Designing a minibinder against a bacterial polymerase beta nucleotidyltransferase domain

The target is a bacterial protein containing a polymerase beta nucleotidyltransferase domain, and the sequence here may be just one domain of it. The site lies toward its C-terminus, where a short strand runs between helices.

Target: MKDLISFFRRRRKIAAVYLFGSTATGRDHRGSDLDLAIVSKKRLSESERLALETELSSLLQRDVDLIVFGQATPLLQHQILKYGRLICENDPEERIRQEVQARTEYLDTRYLFREIPG

Starting binder, 68 residues: QEKKSLEELKKLMKLYIKAYKEELGDDFDEEDFYEAYAFFLYHTAPNADEEQKEELREVYLELKKENQ

A model of the two together, with the target as the first chain:
């Protein structure tokens, strides 16, 4: 956990990091996947995401599942905000901006589904 | 795990309201103003004590009045 936080604190383009999934609700045995969501100031390509995921897995010596928060679906963003835990924050204003963007998009999709007849 | 100061909470609340205004533009209305405040309270200030919550409510109401 300390290595994870140190890794991200040095990366200015990463505004914040959430821990989510089963690890966020307690902890599990070693060997459980580590679910991370990063709030990135810039869009990451799939190859960039995978490279970062691989680097983290090597650093932590466990499987890492890395999500780029701003590029995830509204439902997944909602779940990360509701059940996840903020573990690192480099840029509070950018984090809040992306959280609000996700929240408003999620509410819009709920609105559409609620109004659609059967 | 340290409780945020009132001054920090006020600043963060204003950032949430600002972000909602920027995201929604001309569609931003009184329901969105309340949503920004409620989301801030739920997500950022869950551990605020009753005195802090009352003060934040007063700041929210003041900001809402200025937005009319």
């Amino acid at each position: 956990m300390k290595d994870l936080i140190s890794f991200f604190r040095r990366r200015r383009k990463i505004a914040a990091v959430y821990l989510f999934g089963s690890t966020a609700t307690g902890r599990d045995h070693r060997g459980s996947d580590l679910d991370l969501a990063i709030v990135s100031k810039k869009r990451l390509s799939e190859s960039e995401r995978l490279a970062l995921e691989t680097e983290l897995s090597s650093l932590l010596q466990r499987d890492v599942d890395l999500i780029v928060f701003g590029q995830a679906t509204p439902l997944l963003q909602h779940q990360i905000l509701k059940y996840g835990r903020l573990i690192c924050e480099n840029d509070p204003e950018e984090r809040i901006r992306q959280e609000v963007q996700a929240r408003t998009e999620y509410l819009d999709t709920r609105y559409l589904f609620r109004e659609i007849p059967g | 795990q340290e409780k945020k100061s009132l001054e920090e909470l006020k600043k963060l609340m204003k950032l949430y309201i600002k972000a909602y205004k920027e995201e929604l533009g001309d569609d931003f209305d009184e329901e969105d103003f309340y949503e920004a405040y409620a989301f801030f309270l739920y997500h950022t200030a869950p551990n605020a004590d009753e005195e802090q919550k009352e003060e934040l409510r007063e700041v929210y109401l003041e900001l809402k009045k200025e937005n009319q």

All structures and binding effects described here are computed predictions, not measurements. Each variant is built on and compared with the best design so far, the incumbent. At first that is the starting binder, which cannot be placed reliably on the target. Residues belong to the binder unless marked as the target's.

1. Y20S in helix 1, F28W in a loop and F39E in helix 2 replace aromatics that have no established contacts. The combination is a predicted loss for binding. The variant also lacks a dependable pose, so no single mutation can be blamed.

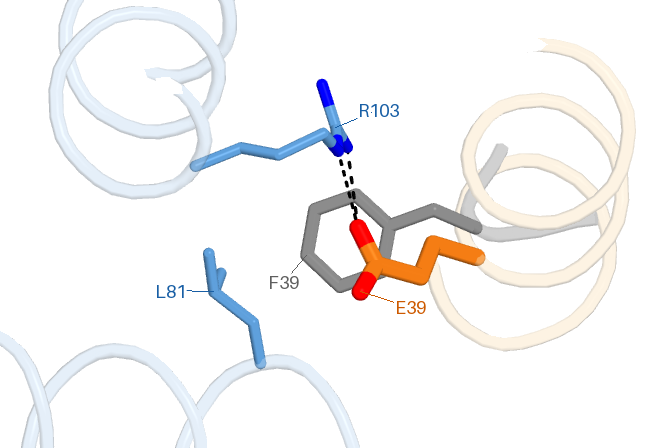
F39E near target L81 and R103, with the old binder overlaid on the new pose; close-ups show old side chains in gray, new ones in orange and target residues in blue. Only one of the repeated predictions is pictured each time, with dashes for its possible hydrogen bonds; the text goes by what most predictions agree on, which may be fewer bonds.

2. L15F swaps a helix 1 leucine, with no known partner yet, for an aromatic ring. If you make this mutation, predicted binding stays about the same. The pose remains uncertain, and the starting binder stays the incumbent.

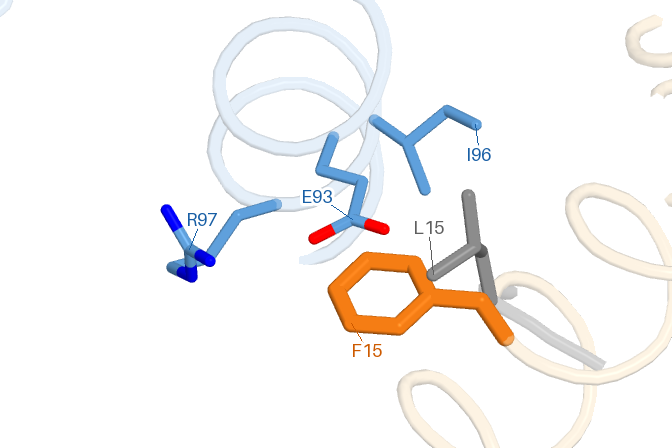
L15F with target E93, I96 and R97.

3. F39K puts a positive charge in place of the helix 2 phenylalanine, whose contacts are undefined. The computed verdict is unfavorable. Losing a hydrophobic ring may be the cost, but there is no settled interface to check that against.

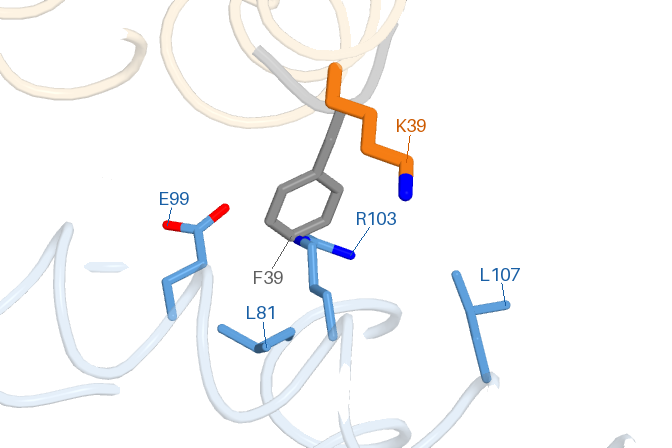
F39K with target L81, E99, R103 and L107.

4. L15Q and K18E in helix 1 accompany F39K, all at positions without assigned contacts. Together they impair predicted binding. No reliable pose emerges, and the helix 1 changes evidently do not rescue F39K.

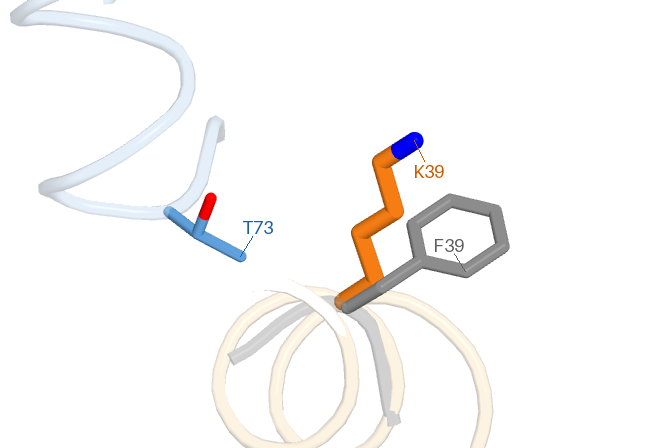
F39K near target T73, with the old binder overlaid on the new pose.

5. E35W replaces a helix 2 glutamate of unknown role with a bulky aromatic. Carrying it, the binder is predicted to bind worse than the incumbent. Its placement stays unresolved, so contacts offer no explanation.

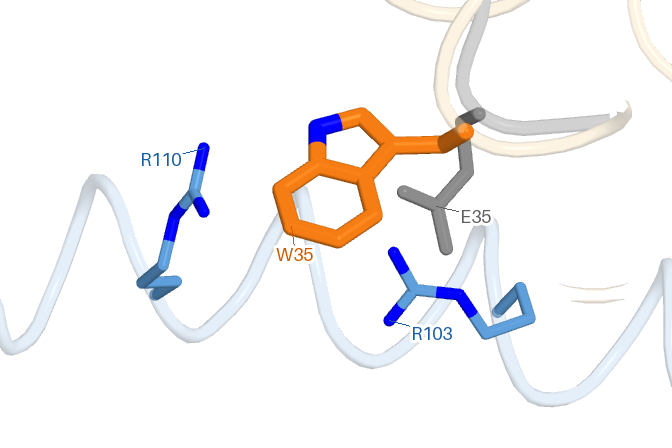
E35W near target R103 and R110, with the old binder overlaid on the new pose.

6. Y20L and L24Y in helix 1 come with F39Q, again with no defined contacts beforehand. The set is roughly binding-neutral in the model and is not kept, although it does give a credible pose. L20 rests against target V100 and R103. Y24 hydrogen-bonds to the backbone of target T104 and leans on target T104 and L107, while Q39 only grazes target L81 and R103.

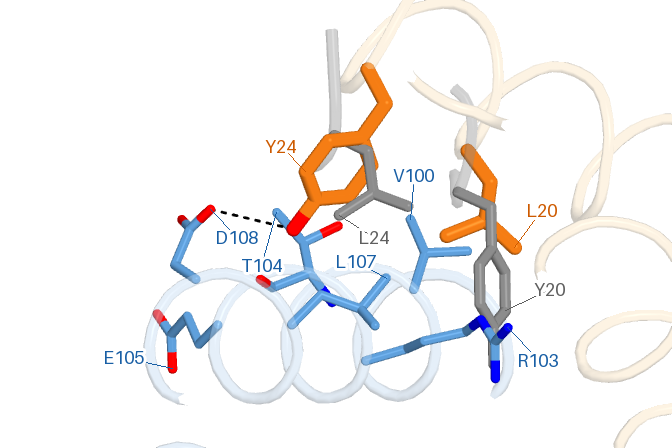
L24Y and Y20L near target V100, R103, T104 and L107, with the old binder overlaid on the new pose.

7. L12E and K18L in helix 1 join Y42F in helix 2; none of the original residues has an identified partner. If you make all three, predicted binding goes down. With the pose still undetermined, the cause is unclear.

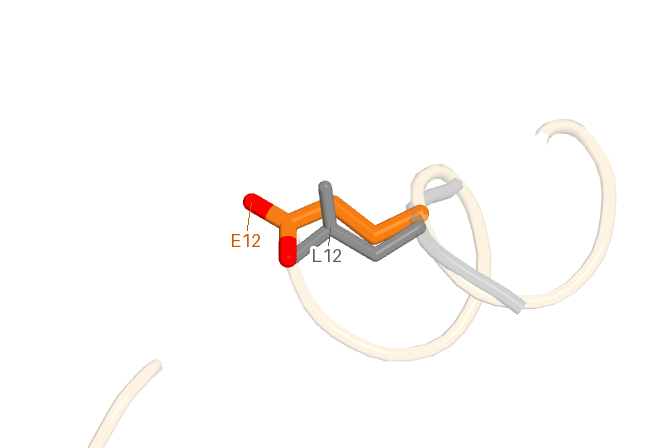
L12E, with the old binder overlaid on the new pose and no target residue close enough to draw.

8. L12Y changes that same unplaced leucine to tyrosine. The computed verdict is strongly favorable, and this becomes the incumbent. The binder now has a defined pose, with Y12 lying against target E89 and P92 and hydrogen-bonding to target E89. A ring that covers the proline while offering a hydroxyl to the carboxylate plausibly anchors helix 1.

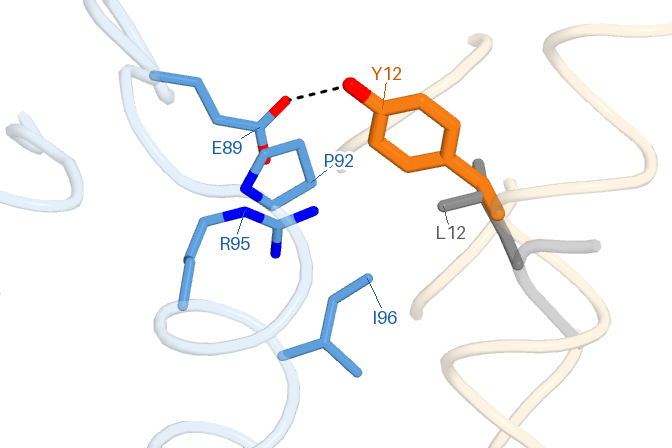
L12Y with target E89, P92, R95 and I96.

9. Y16I alters a helix 1 tyrosine that hydrogen-bonds to target R95 and E99 and contacts target I96 and E99. The mutation severely impairs predicted binding, and the pose is lost. Isoleucine is hydrophobic, but it probably lacks both the reach and the polar tip needed here.

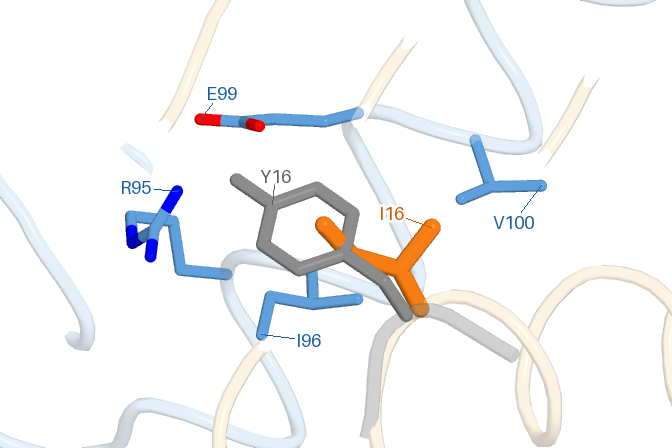
Y16I with target R95, I96, E99 and V100.

10. Y20N shortens the tyrosine that sits against target V100. Carrying it, the binder is expected to bind far worse than the incumbent. It can no longer be placed reliably, perhaps because a small polar amide covers the valine poorly.

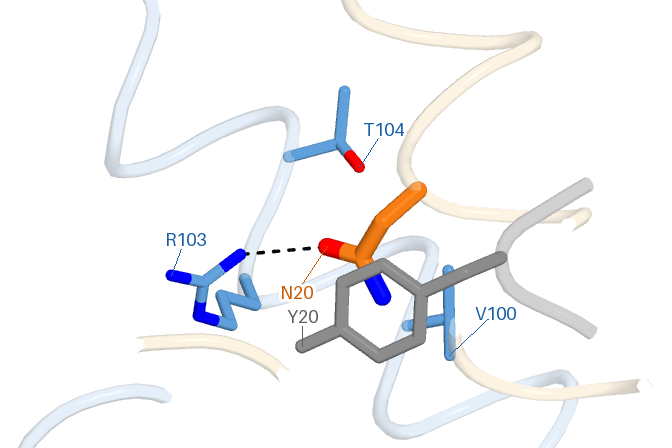
Y20N with target V100, R103 and T104.

11. Y16F keeps the ring beside target I96 and removes only the hydroxyl that bonds to target R95 and E99. This is a large predicted loss for binding, leaving no stable pose. So small a change suggests that the hydroxyl itself matters, which also fits the isoleucine result.

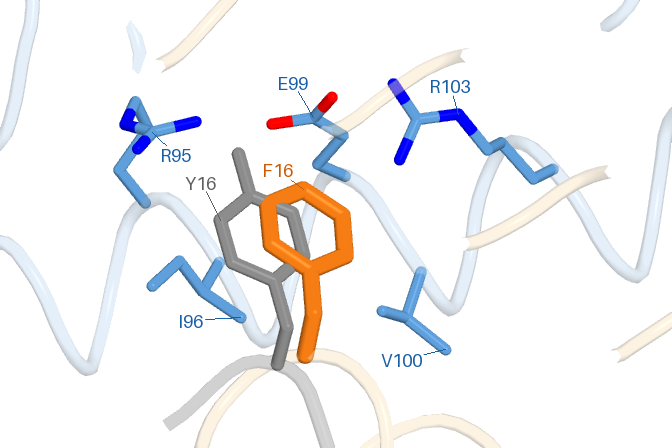
Y16F with target R95, I96, E99, V100 and R103.

12. Y16F is now combined with A19G and E23H, also in helix 1. Besides the Y16 contacts, A19 touches target I96 and V100, while E23 lies along target V100, Q101 and T104 and hydrogen-bonds to the threonine. If you make these mutations, predicted binding drops sharply and the pose disappears. Y16F does that alone, so we learn little about the other two.

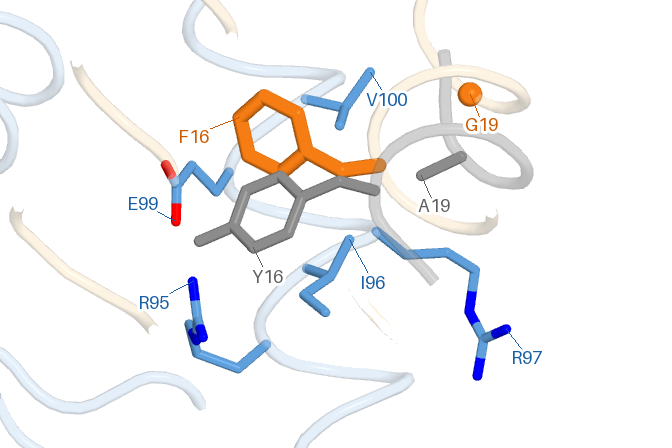
Y16F and A19G with target R95, I96, R97, E99 and V100.

13. Y16R offers a long, charged hydrogen-bond donor in place of the tyrosine bridging target R95 and E99. The computed verdict is strongly unfavorable, with no trustworthy pose. Arginine could in principle pair with target E99, but it may be repelled by target R95 and is a poor substitute for the ring on target I96.

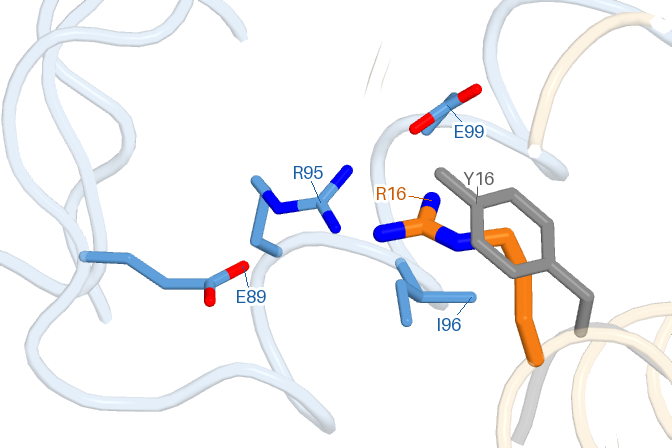
Y16R near target E89, R95, I96 and E99, with the variant overlaid on the earlier design's pose.

14. E2M and K4Y change N-terminal loop residues with no persistent target contact, and A19L enlarges the alanine facing target I96 and V100. Together they greatly improve predicted binding, and all three are carried forward. M2 lies along the target strand from L86 to E89. Y4 rests on target E89 and hydrogen-bonds to target E89 and R95, and L19 adds target R97 to the alanine's contacts. Elsewhere, Y20 reaches target T104 and T44 bonds to target R95, while Y12 gives up target E89 and L15 leaves target P92. A broader, better-filled interface is the likely reason, though the credit cannot be divided.

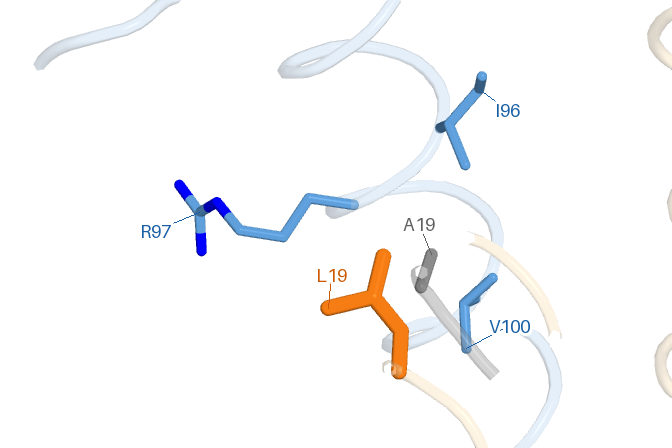
A19L with target I96, R97 and V100.

15. E23N changes a glutamate that by now only rests against target T104. Carrying it, the binder is predicted to bind better, and this becomes the incumbent. N23 keeps the contact and adds a hydrogen bond to target T104. The shorter, neutral amide seems better matched to the threonine.

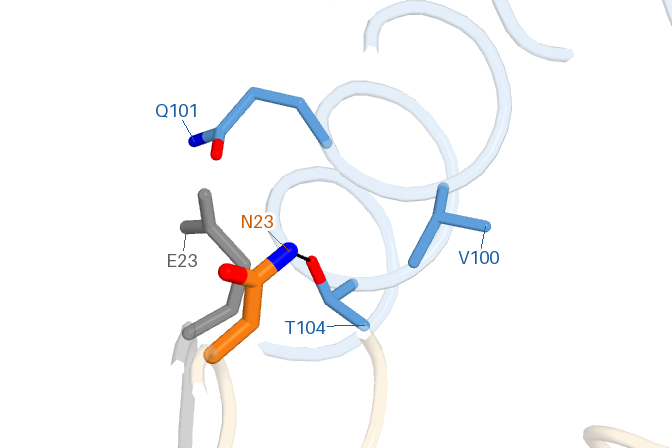
E23N with target V100, Q101 and T104.

16. Y20E puts a carboxylate where the tyrosine covers target V100 and T104. It is a large predicted loss for binding, and the pose no longer holds. As with asparagine, a polar side chain probably cannot replace the nonpolar cover. Serine appeared in a losing combination and leucine in a neutral one, which is consistent with this, though neither was tested alone.

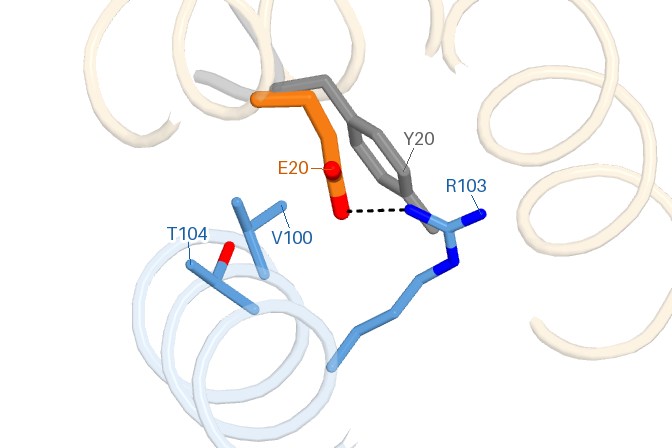
Y20E with target V100, R103 and T104.

17. K11R, Y12L and F39E are made together. K11 forms a salt bridge with target E93, Y12 sits on target P92 and I96, and F39 lies against target E99 and R103. With these mutations, predicted binding goes down. R11 and L12 keep the same partners, while E39 leaves target E99 and forms a salt bridge with target R103, which E35 loses. Y16 gains contact with target E99 and a hydrogen bond to target R103, and Y20 reaches target L107, but L19 slips off target I96. Trading one salt bridge for another while shedding two rings may explain the decline, but no mutation is isolated.

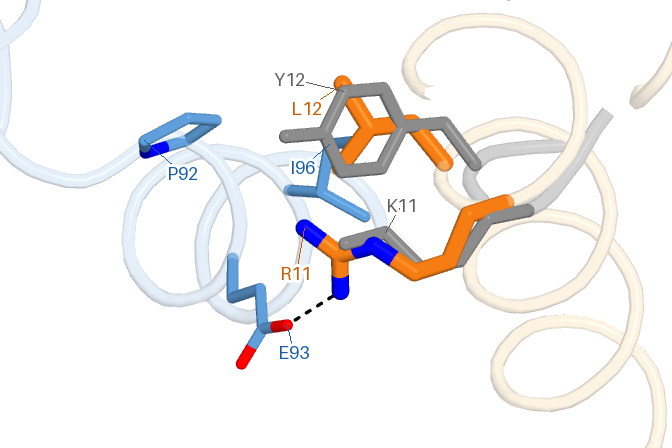
Y12L and K11R with target P92, E93 and I96.

The best design is variant 15, which carries E2M, K4Y, L12Y, A19L and E23N. It has a confidently modelled interface and is predicted to bind far better than the starting binder.

Final binder: QMKYSLEELKKYMKLYIKLYKENLGDDFDEEDFYEAYAFFLYHTAPNADEEQKEELREVYLELKKENQ

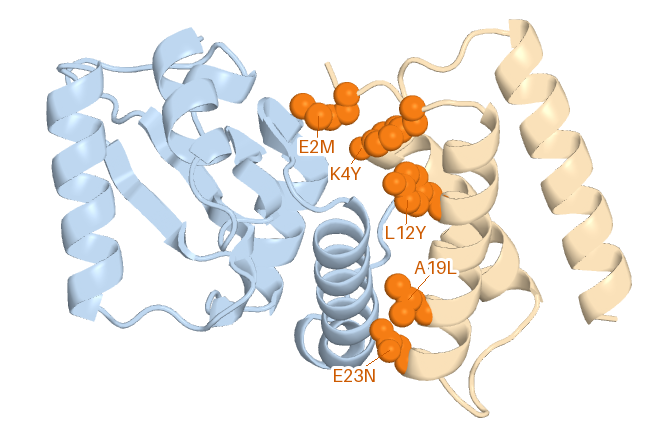
The whole final complex, with the target in pale blue, the binder in pale orange and side chains that differ from the start as orange spheres.

The predictions favor a binder whose first helix covers the target's nonpolar track of P92, I96 and V100. That means tyrosine at 12, tyrosine at 16 with its hydroxyl bonded to target E99, and a large hydrophobic side chain such as tyrosine at 20, supported by L15 and L19. At the far end, target T104 suits a neutral amide at 23 and also touches L24. At the near end, M2 and Y4 extend the interface onto the target strand, although their benefit is seen only together with L19.

Around this core, K11 pairs with target E93 and E35 with target R103. On helix 2, F39 lies against target E99 and R103, H43 touches target L81 and E99, and Y42 and T44 hydrogen-bond to the target's K82 backbone and R95, respectively.

Above all, the predictions argue against replacing Y16, even with phenylalanine, or putting a short polar or acidic residue at 20. More tentatively, they disfavor a charge at 39 and tryptophan at 35.